The target is chorismate mutase.

Target sequence: MTDAVSRAAQVLAEHRDSIDRLDAILVFTLAERFKHTQAVGRLKAEHALPPSDPTREESQIKRLSELAEMADLDPDFAKKFLNFIIQEVIQHHKQHQS

Starting binder, an 87-residue minibinder: GEKEIEAVVKELVKQAKKYKGDGDKAHKAFKKILKKAAKLDLSKDIKKLLVGLAMPLIMNVEEAPESAFKKLGEMFLPLLKEIAKNE

Modelled complex:
């Protein structure tokens, strides 16, 4: 391997290590979030509450989008990301109510 | 340095605990902390990663327990320190 190729390989490895650490944080974030939204979904079913709360969901998306802008993350991507997660939560809530 | 990074992480976690259950208040508190952190003598990458910690905190602040906020801070701090060391 040339010196340039060896240095490129090391830089790549450092990026992958950071990505792996960030992926672990992402998995923890989502696992923790689903754990508690599932508990909420069971309470909603127990008390015949609606499976979704559009006003609250819109506020959650807005708050995340604003932080995304501060981090130089595309806010439209952040909105799509959280909306996908929210729709999965709503589907689980509907499953509790059937 | 590391002292400023640690202080910002601790303050974000503290505000998540303080405003647990209230996403709007937590969000406002996080923005205030991050705007002050933007003025610190820290690299641009570190400043962005500190914003990055506020994102999983805001995603969890309304329904997760305080232990989740502490754990998130504990997971982020070594990453931030390692990146700062390599700069």
């Amino acid at each position: 391997m040339t010196d340039a190729v060896s240095r490129a390989a090391q830089v790549l490895a450092e990026h992958r290590d950071s990505i792996d650490r960030l992926d672990a944080i992402l998995v923890f974030t989502l696992a923790e979030r689903f754990k508690h939204t599932q508990a909420v979904g069971r309470l909603k079913a127990e008390h015949a509450l609606p499976p979704s709360d559009p006003t609250r969901e819109e506020s959650q998306i807005k708050r995340l989008s604003e932080l995304a802008e501060m981090a130089d993350l595309d806010p439209d991507f952040a909105k799509k990301f959280l909306n996908f997660i929210i729709q999965e939560v709503i589907q689980h809530h509907k499953q509790h109510q059937s | 340095g590391e002292k400023e990074i640690e202080a910002v992480v601790k303050e974000l976690v503290k505000q998540a605990k303080k405003y647990k259950g209230d996403g709007d208040k937590a969000h406002k508190a996080f923005k205030k902390i991050l705007k002050k952190a933007a003025k610190l003598d820290l690299s641009k990458d570190i400043k962005k990663l500190l914003v990055g910690l506020a994102m999983p905190l805001i995603m969890n602040v309304e329904e997760a327990p305080e232990s989740a906020f502490k754990k998130l801070g504990e997971m982020f701090l070594p990453l931030l320190k390692e990146i700062a060391k390599n700069e």

All structures and binding outcomes here were predicted by computation, and none was measured.

## Variant 1: E62N

With E62N installed, the design was predicted to be a far inferior binder. Glu62, in a binder loop, had formed salt bridges with the target's Arg56 and Arg63 and a hydrogen bond with Gln60. With Asn, no reliable complex emerged. A shorter, neutral side chain probably could not satisfy this basic patch.

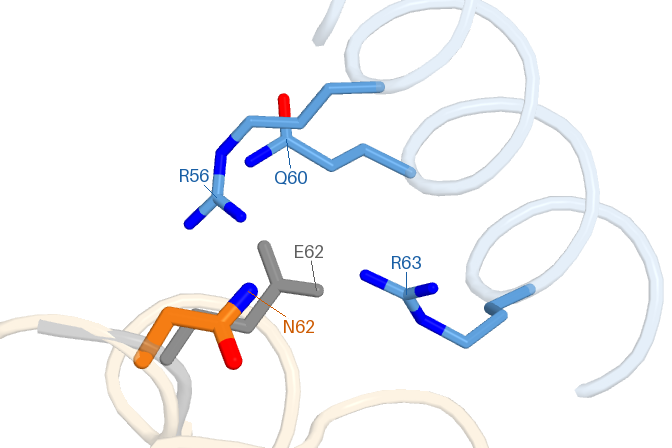
E62N beside the target's Arg56, Gln60 and Arg63, with the old side chain gray, the new one orange and target residues blue. These views use one predicted model apiece and draw its polar contacts as dashes; only those that persist from model to model count as bonds in the text.

## Variant 2: N60S

Owing to N60S, the modelled complex weakened sharply. Asn60, on binder helix 3, had hydrogen-bonded to the target backbone at Thr29 and Arg33 and rested against Arg33. The variant could not be placed with confidence, perhaps because Ser was too small to cover that surface.

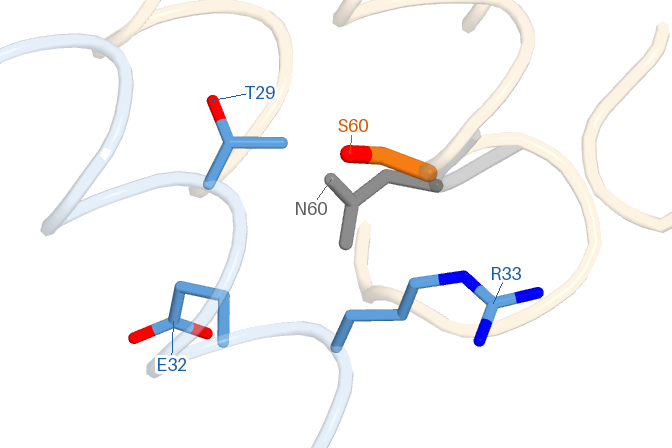
N60S with target residues Thr29, Glu32 and Arg33.

## Variant 3: P56F

P56F left the predicted hold on the target tighter, and the variant became the incumbent. On binder helix 3, Pro56 had reached only the target's Thr29, whereas Phe also covered Ile25 and Leu26. Burying more of this nonpolar patch likely explained the gain. Elsewhere, binder Lys48 met target Ala71, and binder Ala54 left target Leu67.

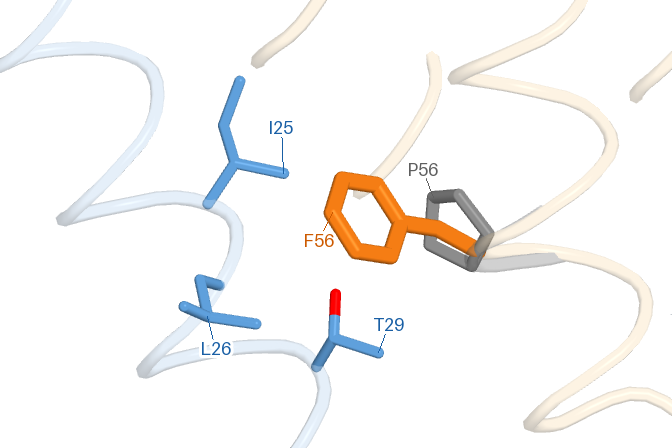
P56F with target residues Ile25, Leu26 and Thr29.

## Variant 4: E2D, N60L, L72I

After E2D, N60L and L72I, the modelled interface was plausibly more stable, and all three were carried forward. Binder Leu60 traded a hydrogen bond to the target's Arg33 backbone for nonpolar contact with Thr29 and Arg33. On helix 4, Ile72 met target Phe28 as Leu had, while position 2 made no lasting contact either way. Together with N60S, this suggested that coverage at position 60 mattered more than polarity, though no swap was isolated.

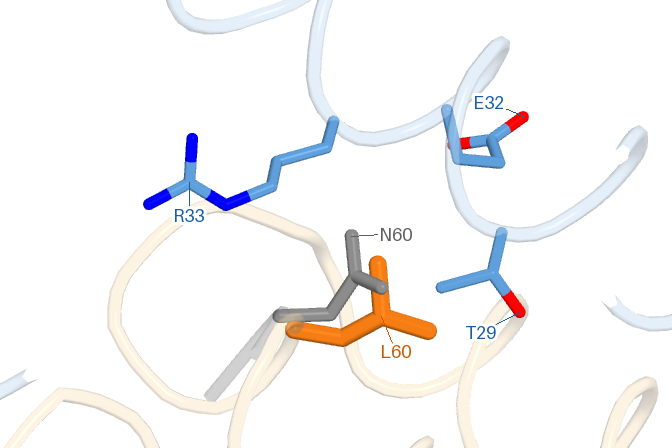
N60L with target residues Thr29, Glu32 and Arg33.

## Variant 5: H27F, F56I, M59A

Taken together, H27F, F56I and M59A appeared to disfavor predicted binding strongly. No dependable binding geometry was found. His27, on binder helix 2, had hydrogen-bonded to the target's Glu66 and Arg63 backbone, which a Phe side chain cannot do. The other swaps shrank side chains that had covered target Ile25 and Leu26 (Phe56) and Leu64 and Phe81 (Met59). Any of these could have been responsible.

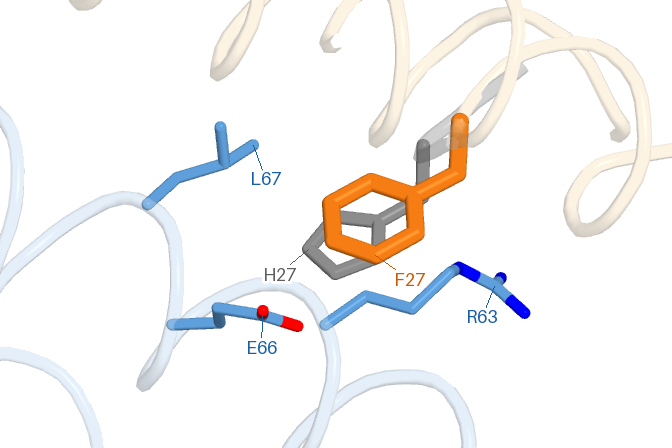
H27F with target residues Arg63, Glu66 and Leu67.

## Variant 6: E62S

Introducing E62S brought a decline in predicted binding. Binder Ser62 kept a backbone hydrogen bond to target Arg56 but lost the salt bridges to Arg56 and Arg63 and the bond to Gln60. This again pointed to the carboxylate. The contacts did not explain why Ser cost less than Asn had in the earlier background.

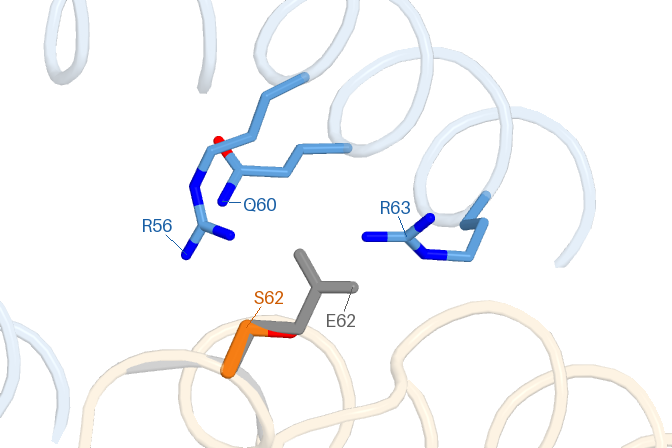
E62S with target residues Arg56, Gln60 and Arg63.

## Variant 7: M55Q, E63M, I72T

With M55Q, E63M and I72T installed, the design was expected to bind far worse, and its position on the target was unresolved. Binder Met55 had nestled among target Leu64, Leu67 and Ala68, and binder Ile72 against Phe28, so polar replacements plausibly suited neither site. E63M also removed a loop charge that had paired with target Arg33 and Arg56. These effects could not be separated.

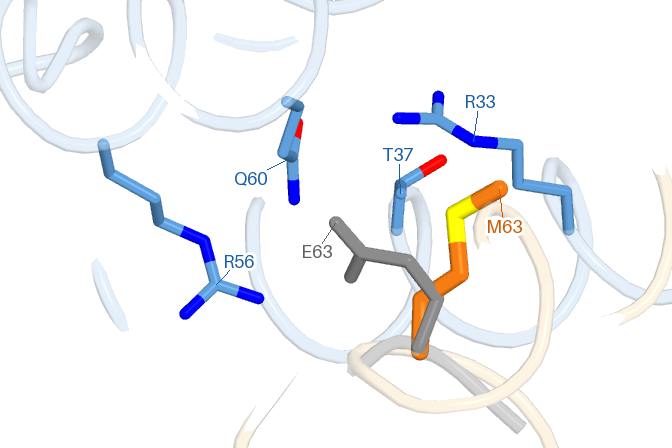
E63M laid onto the earlier design's pose, with target residues Arg33, Thr37, Arg56 and Gln60.

## Variant 8: I58L, E62M, E82L

Owing to I58L, E62M and E82L, the computed complex weakened greatly. Binder Met62 lay against target Arg56 without any of Glu's polar bonds. Binder Leu58 kept target Arg63 and Leu67 but lost Leu64, as did the neighboring Met59. Binder Leu82 reached target Arg21, where Glu had only grazed Asp17. The missing charge at 62 fitted the earlier single swaps, though the other changes may have contributed.

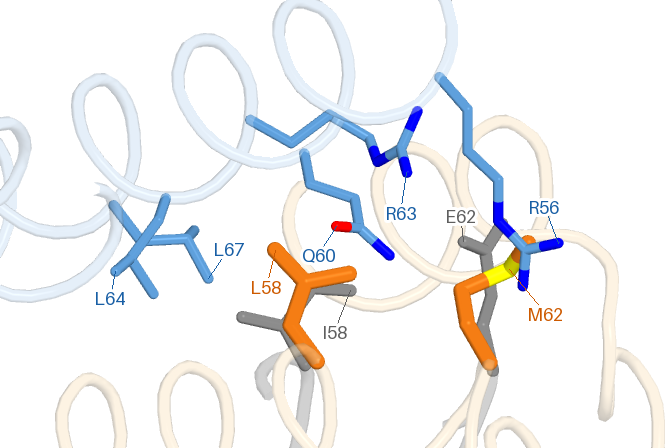
E62M and I58L with target residues Arg56, Gln60, Arg63, Leu64 and Leu67.

## Variant 9: K31F, K48E, F56L

K31F, K48E and F56L left the predicted hold about as it was, and the incumbent stayed. Binder Phe31 gave up a salt bridge with target Glu66 but spread across Glu66, Leu67 and Met70. Binder Glu48 replaced a salt bridge to target Asp72 with a nearby like charge, and binder Leu56 retained only Thr29. New nonpolar contacts may have offset the losses.

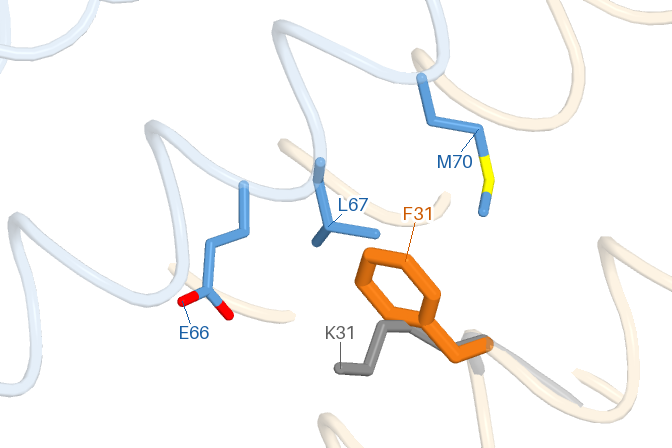
K31F with target residues Glu66, Leu67 and Met70.

## Variant 10: L49M, F56N, L60P

After L49M, F56N and L60P, the modelled interface was plausibly much less stable, with no trustworthy arrangement of the chains. All three lay on binder helix 3. Leu49 had only brushed target Leu22, so the likelier causes were polar Asn facing target Ile25 and Leu26, and Pro disturbing the helix beside target Thr29 and Arg33.

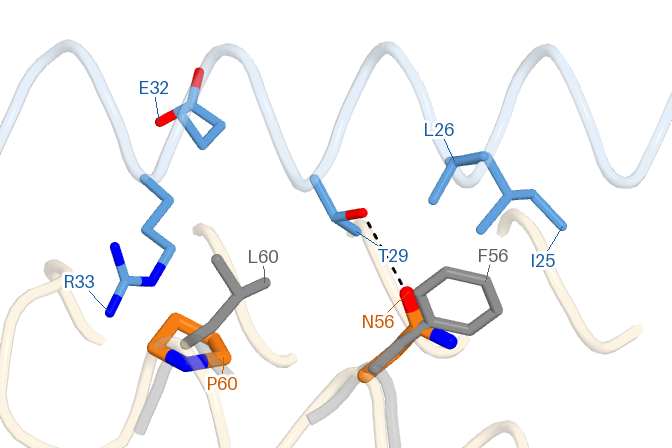
F56N and L60P with target residues Ile25, Leu26, Thr29, Glu32 and Arg33.

## Variant 11: E74D

Taken on its own, E74D appeared neutral for predicted binding and was not kept. Neither side chain at this position on binder helix 4 engaged the target steadily, and the charge was unchanged.

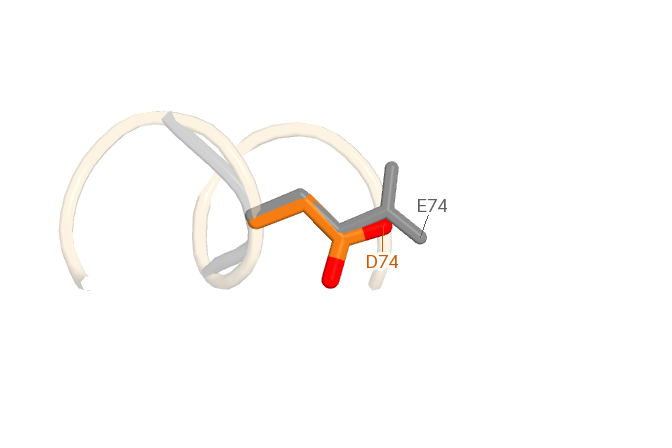
E74D, with no target residue near enough to be drawn.

## Variant 12: M55R

Introducing M55R produced a steep decline in predicted binding, and no credible complex was obtained. Binder Met55 had fitted against the target's Leu64, Leu67 and Ala68. Burying a charge among these nonpolar residues was probably too costly, in keeping with the earlier variant containing M55Q.

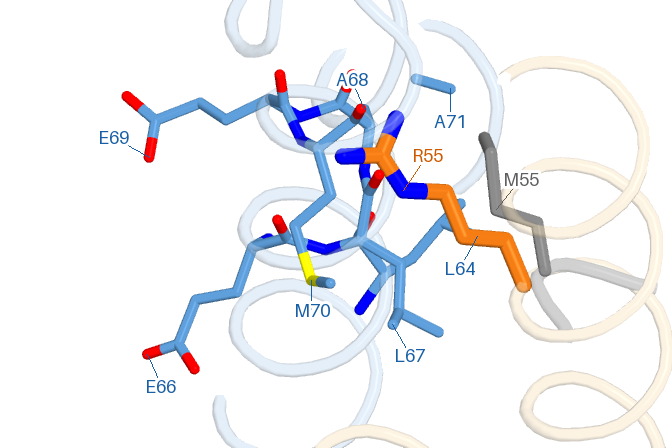
M55R laid onto the earlier design's pose, with target residues including Leu64, Leu67, Ala68 and Ala71.

## Variant 13: K71Q

With K71Q installed, the design was predicted to be a roughly equivalent binder, so the incumbent remained. On binder helix 4, Gln71 leaned on target Phe28 just as Lys had, and binder Met59 regained contact with target Thr29. The Phe28 contact apparently needed no positive charge.

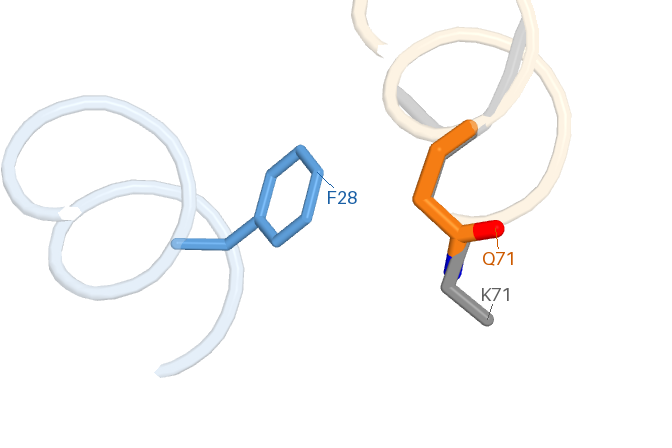
K71Q with target residue Phe28.

## Variant 14: H27G, E63Q, F76I

Owing to H27G, E63Q and F76I, the predicted complex weakened severely and had no well-defined geometry. Gly removed binder His27's side chain from target Arg63, Glu66 and Leu67, and may have loosened helix 2. Gln neutralized binder Glu63 beside target Arg33 and Arg56, while Ile replaced the ring of binder Phe76 that had met target Ile25. No one swap could be blamed.

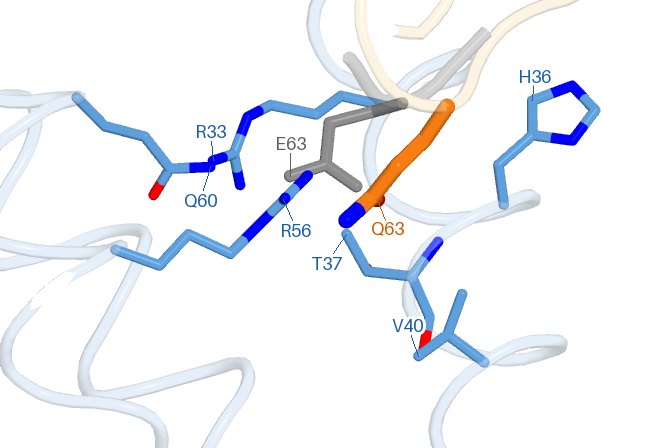
E63Q with target residues including Arg33, Thr37, Arg56 and Gln60.

## Variant 15: D24K, H27V, V51L

D24K, H27V and V51L left the predicted hold far looser, and the binder could not be reliably positioned. Binder Asp24 had paired with target Arg63, which Lys would be expected to repel. Val could not make binder His27's side-chain hydrogen bonds, and Leu added bulk where binder Val51 had met target Met70 and Ala71. His27 had again been replaced in a poorly scoring variant, but never alone.

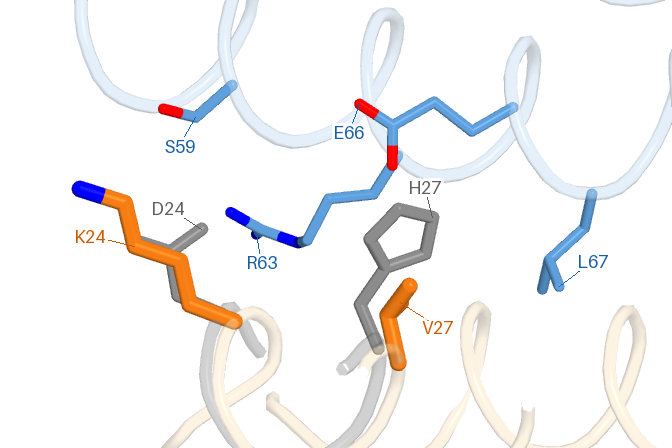
H27V and D24K with target residues Ser59, Arg63, Glu66 and Leu67.

## Variant 16: A68N, M75L, N86H

After A68N, M75L and N86H, all on binder helix 4, the modelled interface was plausibly less stable. Asn68 gained a hydrogen bond to target Glu32 but lost Ala's contact with Phe28. Leu75 kept target Ile25 and Phe28 but no longer reached Ala24. His86 met target Glu14 as Asn had. The new bond may not have repaid the lost nonpolar coverage.

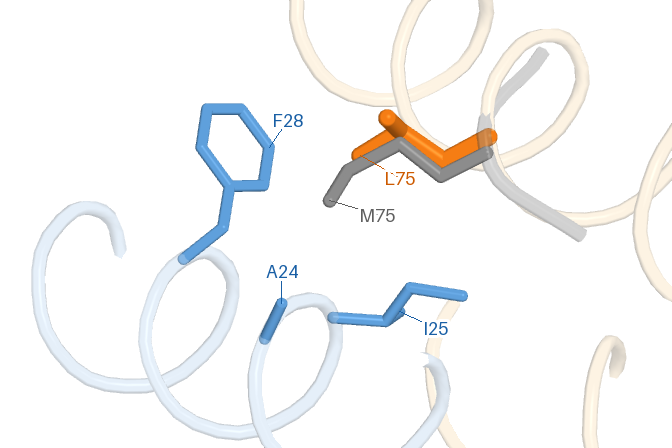
M75L with target residues Ala24, Ile25 and Phe28.

## Variant 17: K48R, G52I, E63V

Taken together, K48R, G52I and E63V appeared to favor predicted binding, giving a new incumbent. Binder Val63 stayed against target Arg33 and Thr37 while shedding Glu's salt bridges and its bond to Gln60. Binder Arg48 moved from target Asp72 to Ala71, which the new Ile52 also grazed.

The lost salt bridges were evidently dispensable here, but the contacts did not explain the gain. Replacing Gly may have steadied helix 3. The result also cautioned against blaming the lost charge at 63 in the E63M and E63Q variants.

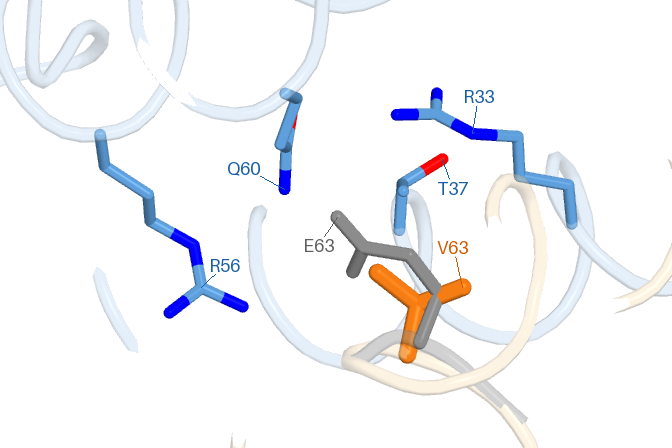
E63V with target residues Arg33, Thr37, Arg56 and Gln60.

## Variant 18: D24E, M55V, I83V

Introducing D24E, M55V and I83V lowered predicted binding. Binder Glu24 preserved the salt bridge to target Arg63, and position 83 still only skimmed target Ser18. Binder Val55 kept target Leu67 but fell short of Leu64 and Ala68, while binder Ile58 lost Arg63. M55V was the likeliest cause, suggesting that this site needed length as well as nonpolar character.

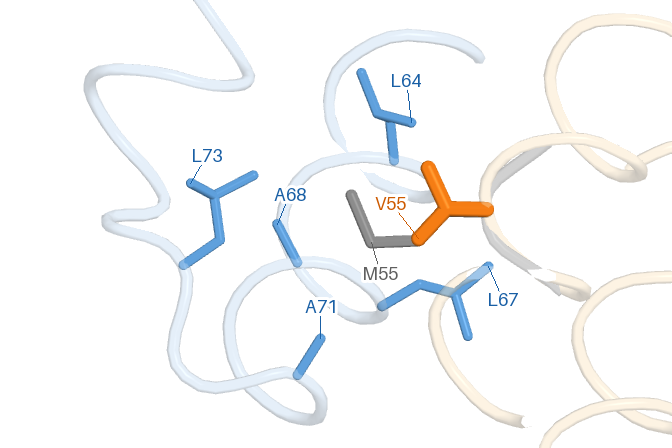
M55V with target residues including Leu64, Leu67 and Ala68.

## Variant 19: L79K

With L79K installed, the design was predicted to be a much poorer binder. Leu79, on binder helix 4, had covered target Ser18, Arg21 and Leu22. Lys gained a salt bridge to Asp17 and a hydrogen bond to Ser18, but lost Leu22 and brought positive charge near Arg21. Binder Glu82 also paired with Arg21 while approaching the like-charged Asp17. Repulsion and lost nonpolar contact probably outweighed the new bonds.

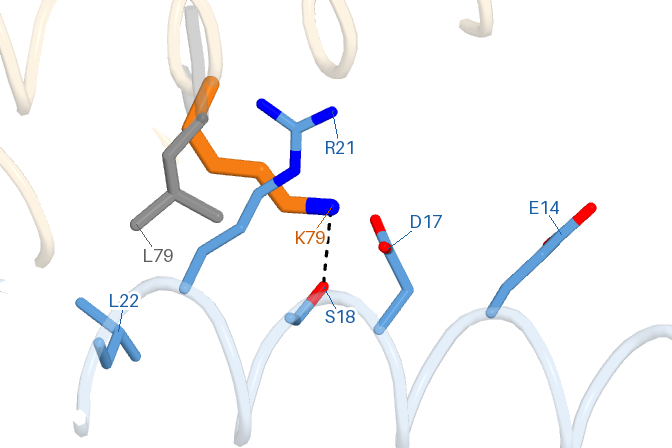
L79K with target residues Glu14, Asp17, Ser18, Arg21 and Leu22.

## Final design

Variant 17 was the best overall, carrying E2D, K48R, G52I, P56F, N60L, E63V and L72I. Its interface was modelled with confidence, and it was predicted to bind far better than the starting design.

Final sequence: GDKEIEAVVKELVKQAKKYKGDGDKAHKAFKKILKKAAKLDLSKDIKRLLVILAMFLIMLVEVAPESAFKKIGEMFLPLLKEIAKNE

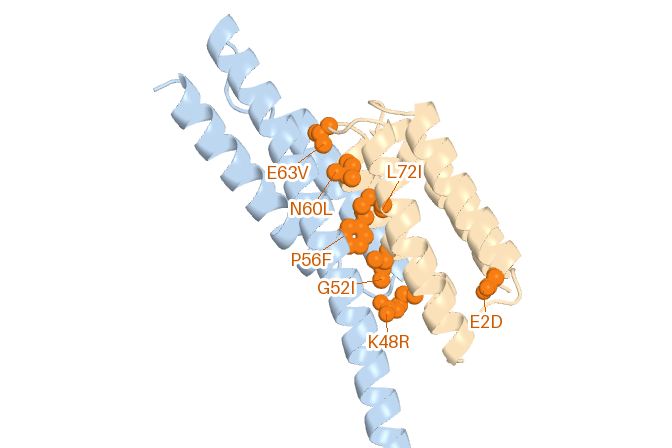
The final complex, with the target pale blue, the binder pale orange and side chains that differ from the start as orange spheres.

## What the predictions favored

The predictions favored broad nonpolar coverage by binder helices 3 and 4. That meant a long nonpolar residue at 55 (Met) against target Leu64, Leu67 and Ala68, a large one at 56 (Phe) over Ile25, Leu26 and Thr29, and Leu79 against Leu22. Swaps made in groups gave weaker support for Leu60 over target Thr29 and Arg33, Ile58 and Met59 at target Leu64, and Ala68, Ile72 and Met75 around target Phe28.

The best-supported polar anchor was binder Glu62, between target Arg56 and Arg63. His27 and an acidic residue at 24 also seemed worth keeping near target Arg63, though neither was tested alone. Binder positions 48 and 63 could do without their salt bridges, and 71 and 74 tolerated modest changes.

The predictions argued against a neutral residue at 62, positive charge at 55 or 79, and Ser at 60. Less certainly, they disfavored polar residues at 55 and 56, a short side chain at 55 and Pro at 60.